Biochemist: The target is a GIY-YIG domain-containing protein from the PVC group: MVPSLSRDTPVVYILSLRSGVFYVGCSTDFEARLREHEHGTACHTTRVDPPEGLLFVEVQPDFPTARRREAQIKRWSRAKKQALVNRDYRLLQQLSRSRE

The starting design is an antibody Fv, numbered sequentially along each chain: VH: QVQLTESGPGLVAPSQSLSITCTVSGFSLTSYRVHWVRQPPGKGLEWLVVILSDGSGIYNSALKSRLSISKDNSKSQVFLKMNSLQTDDTAMYYCARGFYLAYWGQGTTLTVSS VL: DIELTQSPATLSVTPGDSVSLSCRASQSILFLLHWYQQKSHESPRLLIKYASRLMSGIPSRFSGSGSGTDFTLSINSVETEDFGMYFCQQQFSAPLTFGGGTKLEIK

Predicted complex (target, then binder):
């Protein structure tokens, strides 16, 4: 038996929802979690506002780190989340500084 | 019934700009994302850009300086603008809908030639 | 950018043969790989999403497997309508990228 790479692989991810909202989440079994989002059984938010796309996935060393990263990204502006999705780290760094 | 139909100028001279239109039916552009993908003759597929439900775009970084994407939700139309065209931009251009690309248009050919 | 390498480039078979098409990613993409069929002068058709999930309306002779970097599309008992191009595509990271394709042709 070969274990799936999606099991015990902590990730932080960003979904675009049908409304246009960026949904940030984390999981240790992302394949199962994504299936739950698709079927409306993951949470109330994505049941009433279904996901339309996966924008970003970031593997984390452990689940506590994934949860901290999730919380960090959730607080970001739309512009910062967009920069992360584009992997435009120079812009992300600029947006973090200029908002001070 | 979901449909996507591409239309464009067909033939364009090098260094010029173009706009290609994707007209959709059977769904609302306020609810679904639309991608542009191209295929040079006899070659593979290259993803260009996606426009999200809220009108924001995510671009292939290799082409970002030459592309812009926009839409008119009320006309059910998505617009791809490309600048500084070169002969290697000659390809079939497709629009496609979804999280994964389950719905495709029939494509429109762009030839860039002097 | 994440590179997808498909092999073989061409696969010549007789109807009834069973075949496997390979897609290898330059880094782990988890399960975020999709398979498409493209027949001559047609748009691509999504066969399998997320490595192994067969799309509605696709014959059960098609199946997908793999995760991480190594993925396989299998066709059990090829039929005449199966000849054409097959592409894999990753959704792990923008830009979304496709493999170079495998041509399945009649021997």
């Amino acid at each position: 038996m070969v274990p799936s790479l999606s099991r015990d692989t902590p990730v932080v991810y960003i979904l675009s929802l049908r409304s246009g909202v960026f949904y940030v989440g984390c999981s240790t079994d992302f394949e199962a979690r994504l299936r739950e989002h698709e079927h409306g059984t993951a949470c109330h938010t994505t049941r009433v506002d279904p996901p339309e796309g996966l924008l970003f996935v970031e593997v984390q060393p452990d689940f506590p780190t994934a949860r901290r990263r999730e919380a960090q990204i959730k607080r970001w502006s739309r512009a910062k989340k967009q920069a992360l999705v584009n992997r435009d780290y120079r812009l992300l760094q600029q947006l973090s500084r200029s908002r001070e | 019934q979901v449909q996507l139909t591409e239309s464009g100028p067909g033939l364009v001279a090098p260094s010029q700009s173009l706009s290609i239109t994707c007209t959709v039916s059977g769904f609302s552009l306020t609810s679904y994302r639309v991608h542009w993908v191209r295929q040079p003759p006899g070659k593979g597929l290259e993803w260009l850009v996606v426009i999200l439900s809220d009108g924001s775009g995510i671009y292939n970084s290799a082409l970002k300086s030459r592309l812009s994407i926009s839409k008119d939700n009320s006309k059910s139309q998505v617009f791809l603008k490309m600048n500084s065209l070169q002969t290697d931009d000659t390809a079939m251009y497709y629009c496609a809908r979804g999280f994964y690309l389950a719905y495709w248009g029939q494509g429109t050919t762009l030839t860039v030639s002097s | 950018d994440i590179e997808l390498t498909q092999s073989p480039a061409t696969l010549s078979v007789t109807p009834g043969d069973s075949v496997s098409l390979s897609c290898r990613a330059s880094q782990s993409i988890l399960f975020l790989l999709h398979w498409y069929q493209q027949k001559s002068h047609e748009s691509p058709r999504l066969l399998i999403k997320y490595a192994s999930r067969l799309m509605s309306g696709i014959p059960s002779r098609f199946s997908g497997s793999g995760s991480g970097t190594d993925f396989t599309l299998s066709i059990n008992s090829v039929e005449t309508e199966d000849f054409g191009m097959y592409f894999c595509q990753q959704q792990f990271s923008a830009p979304l990228t496709f493999g170079g394709g495998t041509k399945l042709e009649i021997k």

How does it sit?

Structural biologist: Every structure and effect here comes from computational prediction, not measurement. The heavy chain covers target Pro51 to Leu55 with Arg33, Leu52 and Phe99, while heavy Asp54 forms a salt bridge with target Arg78. Light Phe31 lies against the target helix carrying Phe30, Glu31 and Leu34, and light Phe92 meets target Val57.

Biochemist: What does heavy Asp54Leu + light Leu32Arg do?

Structural biologist: That variant is expected to be a far weaker binder, and it cannot be placed reliably. It removes the salt bridge to target Arg78 and puts a charge where light Leu32 touched hydrophobic target Leu54. Either could be responsible.

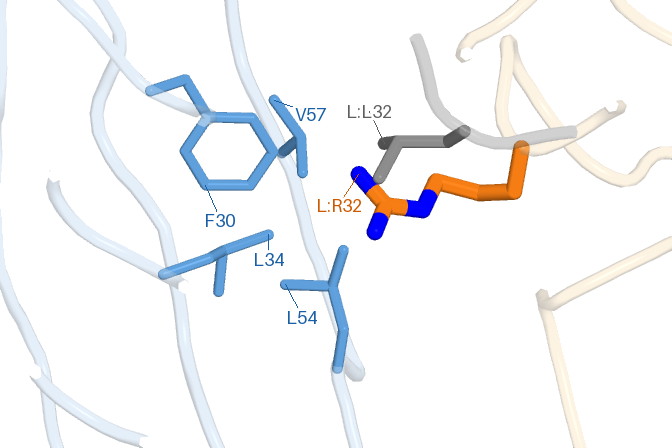
Light Leu32Arg near target Phe30, Leu34, Leu54 and Val57, with the old side chain gray, the new one orange and target residues blue. Only one of the repeated predictions is pictured each time, with dashes for its possible hydrogen bonds; the text counts only contacts that most of the models share.

Biochemist: And light Phe31Tyr?

Structural biologist: A weaker binder is expected. The tyrosine, in CDR-L1, hydrogen bonds to the backbone of target Phe30 and Glu31 but gives up the packing against target Leu34, and several other contacts shift. The new bonds apparently fail to repay what is lost.

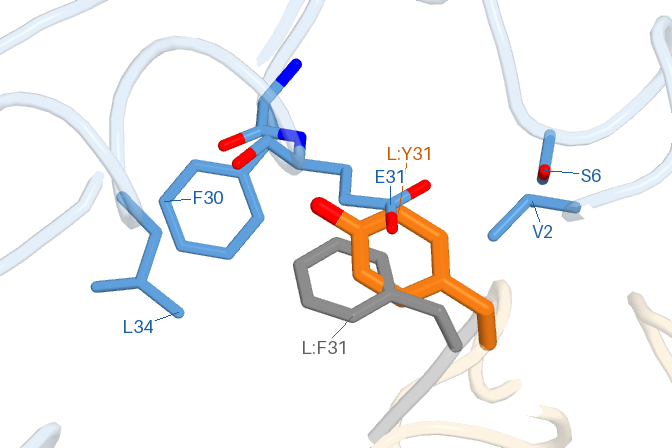
Light Phe31Tyr beside target Ser6, Phe30, Glu31 and Leu34.

Biochemist: What about light Phe31Val + light Arg53His?

Structural biologist: This pair is expected to bind much more weakly, with no dependable pose. Valine has less reach than the ring it replaces, and histidine is unlikely to keep the arginine's salt bridge to target Glu38. Their effects cannot be separated.

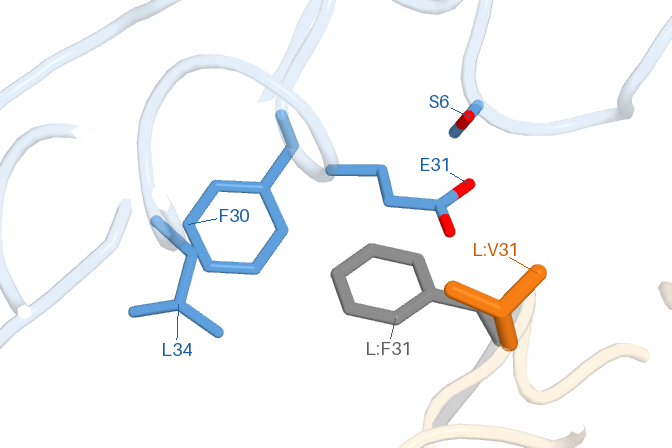
Light Phe31Val laid onto the template's pose, near target Ser6, Phe30, Glu31 and Leu34.

Biochemist: How does heavy Ser53Tyr + heavy Phe99Ser + light Tyr50Asn fare?

Structural biologist: It is expected to be a stronger binder and becomes the template, the design that further mutations build on. Heavy position 53, in CDR-H2, trades hydrogen bonds with target Arg18 and Glu52 for packing against target Ser19 and Gly20 and a bond to the latter's backbone.

Heavy Ser99 and light Asn50 only graze surfaces that the old rings covered. Meanwhile, heavy Arg33 gains a salt bridge with target Glu52 and a bond to the target Leu54 backbone, and heavy Tyr100 replaces light Tyr50 as a hydrogen bond partner for target Glu38. Shedding bulk may let these polar contacts form, but no single mutation can take the credit.

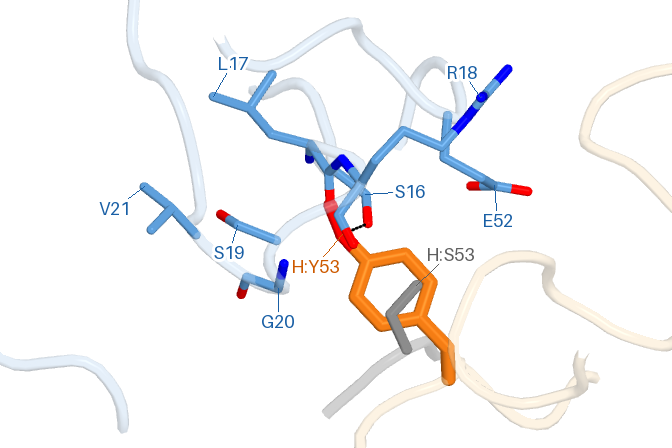
Heavy Ser53Tyr beside target Arg18, Ser19, Gly20 and Glu52.

Biochemist: What comes of heavy Ser31Arg + light Phe31His + light Ala94Gln?

Structural biologist: The prediction is a far weaker binder. The pose shifts, with light His31 leaving target Phe30 and Glu31 for Arg35 and Glu38 farther along the helix. Heavy Arg31 and light Gln94 hardly engage the target. Some new contacts appear, but heavy Arg33 loses the salt bridge and backbone bond it had just gained.

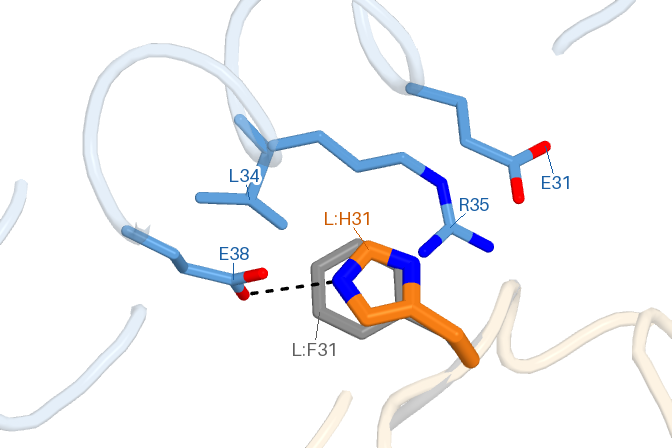
Light Phe31His near target Glu31, Leu34, Arg35 and Glu38, with the old binder laid onto the new pose.

Biochemist: And heavy Ser99Asn?

Structural biologist: This one is expected to be a stronger binder, and it is the new template. Where serine only brushed the target strand, this CDR-H3 asparagine packs against target Gly53 and hydrogen bonds to the target Leu54 backbone. A slightly longer polar side chain seems well suited to reaching that main chain.

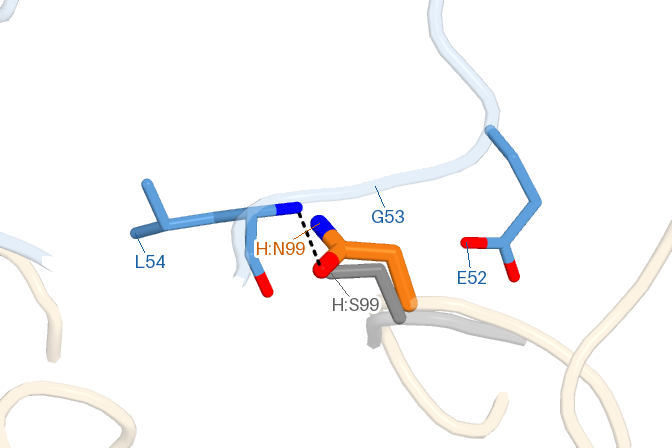
Heavy Ser99Asn beside target Glu52, Gly53 and Leu54.

Biochemist: What about heavy Tyr32His + heavy Asn99Trp?

Structural biologist: Expect a weaker binder than the template. Tryptophan spreads over target Leu15, Leu34, Glu38 and Pro51 to Leu54, but lacks the asparagine's backbone bond. Heavy His32 touches target Glu52, whereas the tyrosine bonded to target Arg18. Broader contact apparently does not offset the lost hydrogen bonds, though either mutation could be at fault.

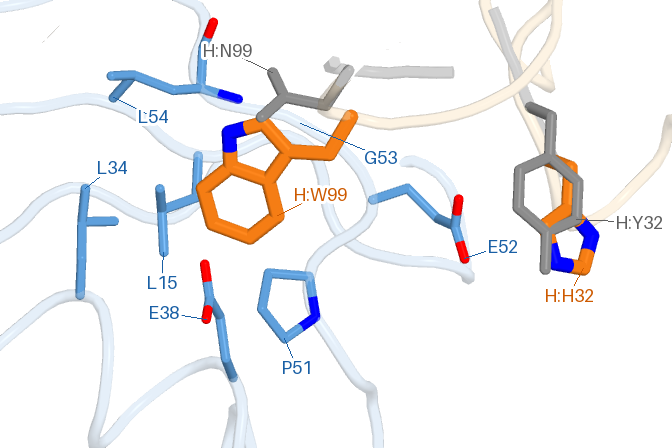
Heavy Tyr32His + heavy Asn99Trp with target Leu15, Leu34, Glu38 and Pro51 to Leu54.

Biochemist: What does heavy Thr30Ser do?

Structural biologist: Predicted binding is about the same, so the template stays. The CDR-H1 threonine only skims target Arg18 and serine makes no lasting contact, so there seems little to lose.

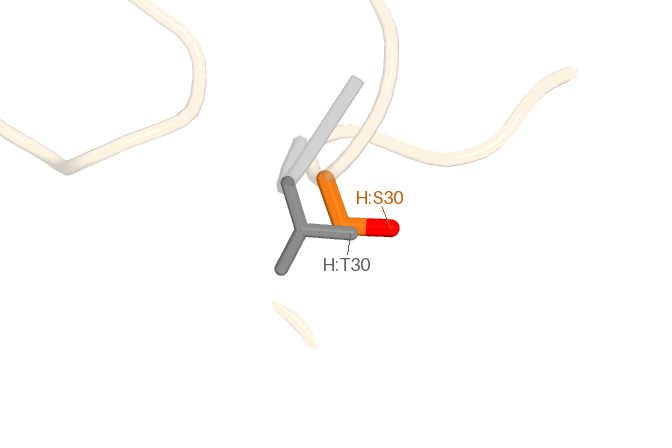
Heavy Thr30Ser, with no target residue close enough to be drawn.

Biochemist: And light Phe92Pro?

Structural biologist: It is expected to be a much weaker binder. CDR-L3 loses its packing against target Val57, and the hydrogen bond to target Arg87 passes from light Ser93 to the proline's backbone. Lost hydrophobic contact is a likely cause, although proline may also constrain the loop.

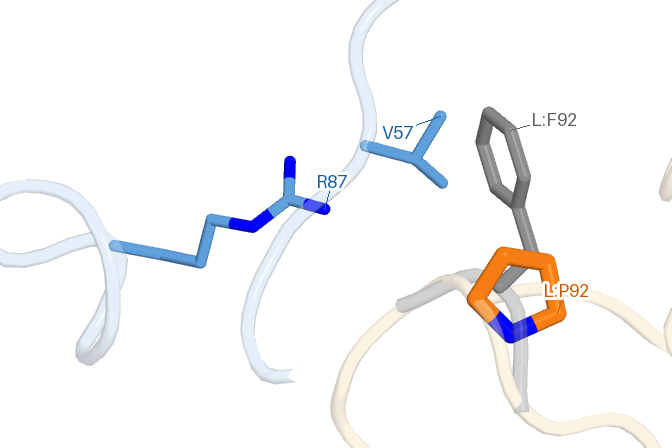
Light Phe92Pro with target Val57 and Arg87.

Biochemist: How about light Phe31Thr + light Phe92Trp?

Structural biologist: A far weaker binder is expected here too, and its placement is uncertain. Small, polar threonine may cover target Phe30 and Leu34 poorly, or tryptophan may be too bulky beside target Val57.

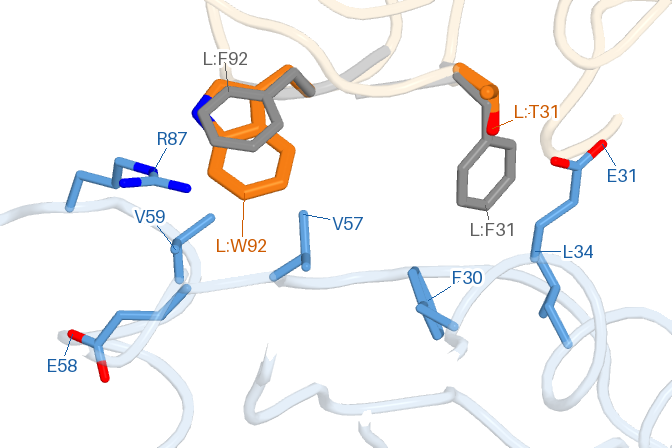
Light Phe31Thr + light Phe92Trp laid onto the template's pose, near target Phe30, Leu34, Val57 and Val59.

Biochemist: What happens with heavy Tyr53Ala + heavy Asn99Phe + heavy Tyr100Leu?

Structural biologist: Together they give what is expected to be a much weaker binder. Heavy Ala53 and Leu100 make no steady contact, so the bonds to target Gly20 and Glu38 disappear. Heavy Phe99 rests against target Leu34 and Glu52 to Leu54, but neither it nor heavy Arg33 bonds to the target Leu54 backbone. This again suggests that packing is a poor substitute for polar contacts here.

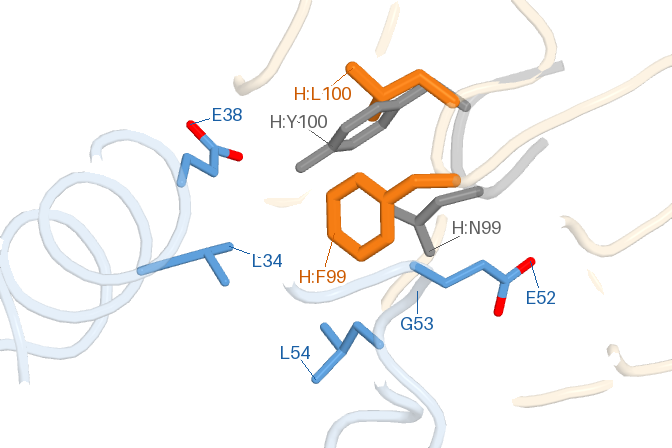
Heavy Asn99Phe + heavy Tyr100Leu with target Leu34, Glu38 and Glu52 to Leu54.

Biochemist: And light Phe31Leu?

Structural biologist: That mutation alone is expected to make a far weaker binder, with no trustworthy pose. Leucine is still hydrophobic, so I infer that the patch at target Phe30, Glu31 and Leu34 needs the size or flat shape of phenylalanine as well.

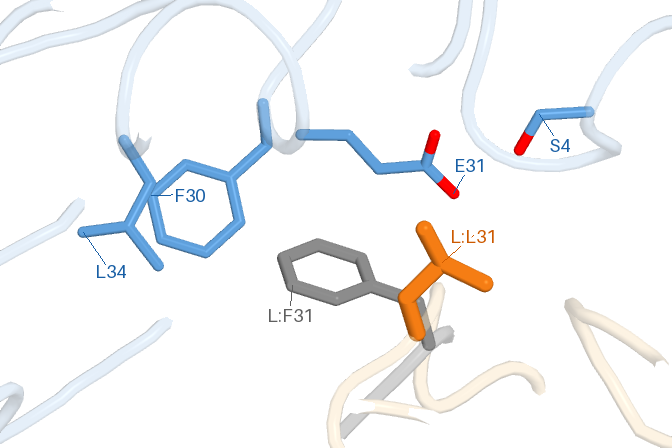
Light Phe31Leu near target Ser4, Phe30, Glu31 and Leu34.

Biochemist: What about its neighbor, light Leu30Gln?

Structural biologist: Binding is predicted to be much weaker. In the template, the leucine packs against target Val59, and a polar amide probably suits that greasy surface badly. The variant's own contacts are too uncertain to describe.

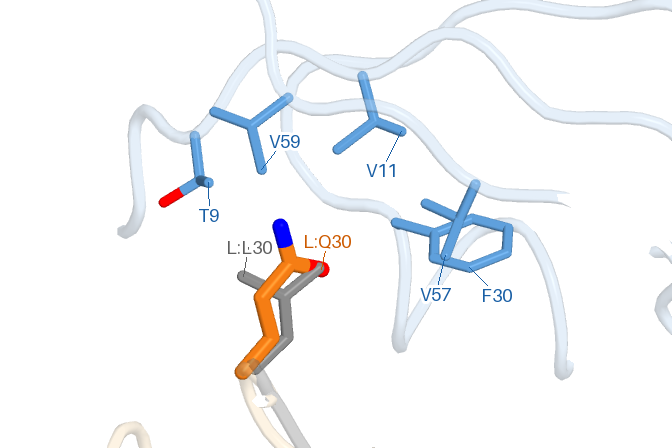
Light Leu30Gln laid onto the template's pose, near target Val11, Phe30, Val57 and Val59.

Biochemist: How does heavy Tyr53Ala + heavy Gly57Pro fare?

Structural biologist: A stronger binder is expected, and both mutations enter the template. Heavy Ala53 gives up the tyrosine's contacts with target Gly20 and settles against target Glu52. Heavy Pro57 only brushes target Gln82 and Asn86. These contacts do not readily explain the gain, though proline might stiffen CDR-H2. The same alanine appears in an earlier, much poorer variant, so the accompanying mutations matter.

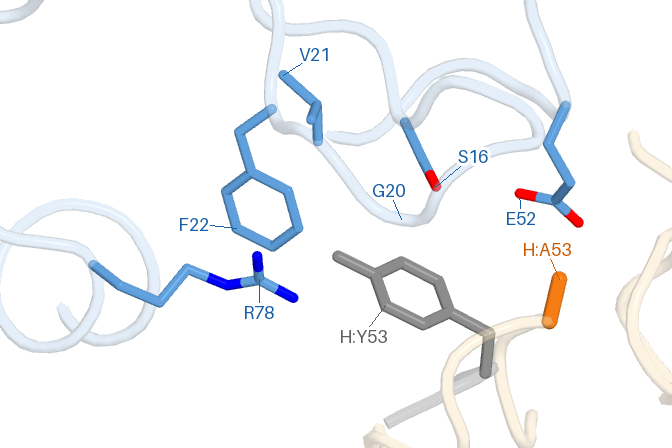
Heavy Tyr53Ala near target Gly20, Phe22, Glu52 and Arg78.

Biochemist: And light Ser93Arg?

Structural biologist: It is expected to be a comparable binder, and the template keeps serine. The hydrogen bond to target Arg87 gives way to packing between two arginines, which may roughly offset the lost bond and the repulsion of like charges.

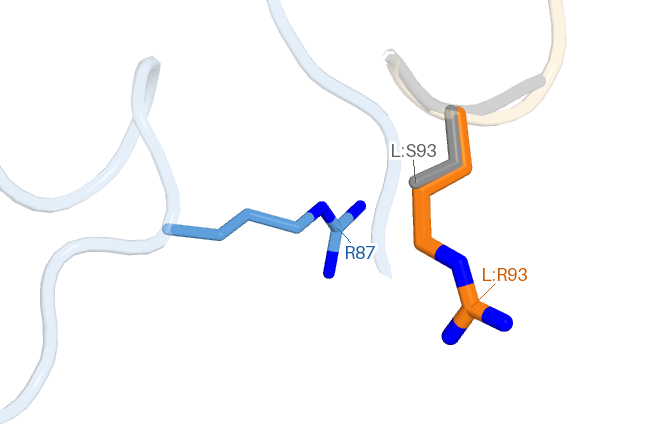
Light Ser93Arg beside target Arg87.

Biochemist: Which design comes out best overall?

Structural biologist: The one carrying heavy Ser53Ala + heavy Gly57Pro + heavy Phe99Asn + light Tyr50Asn. Its interface is confidently predicted, and it is expected to be a far stronger binder than the start: VH: QVQLTESGPGLVAPSQSLSITCTVSGFSLTSYRVHWVRQPPGKGLEWLVVILADGSPIYNSALKSRLSISKDNSKSQVFLKMNSLQTDDTAMYYCARGNYLAYWGQGTTLTVSS VL: DIELTQSPATLSVTPGDSVSLSCRASQSILFLLHWYQQKSHESPRLLIKNASRLMSGIPSRFSGSGSGTDFTLSINSVETEDFGMYFCQQQFSAPLTFGGGTKLEIK

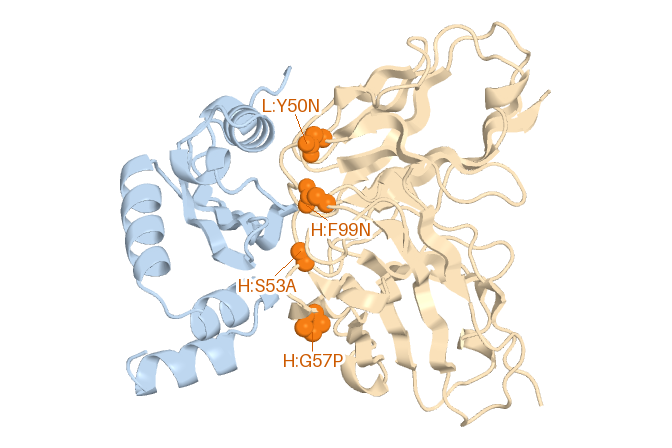
The whole final complex, with the target pale blue, the binder pale orange and side chains that differ from the start as orange spheres.

Biochemist: So what does this target want from a binder?

Structural biologist: On the light chain, the predictions favor well-fitted hydrophobic side chains: Phe31 against target Phe30 and Leu34, Leu30 against target Val59, and Phe92 against target Val57 and Val59. Avoid shrinking these or making them polar. Even tyrosine or leucine at light position 31 falls short.

On the heavy chain, they favor polar contacts: Asn99 and Arg33 bonding to the target Leu54 backbone, Arg33 also pairing with target Glu52, Asp54 with target Arg78, and Tyr100 with target Glu38. Of these, only the asparagine is tested on its own. They also favor heavy Ala53 together with Pro57, while heavy position 30 and light position 93 tolerate the changes tried. Large aromatics at heavy position 99 look best avoided, although they are only compared alongside other mutations: hydrogen bonding to that target strand appears to matter more than covering it.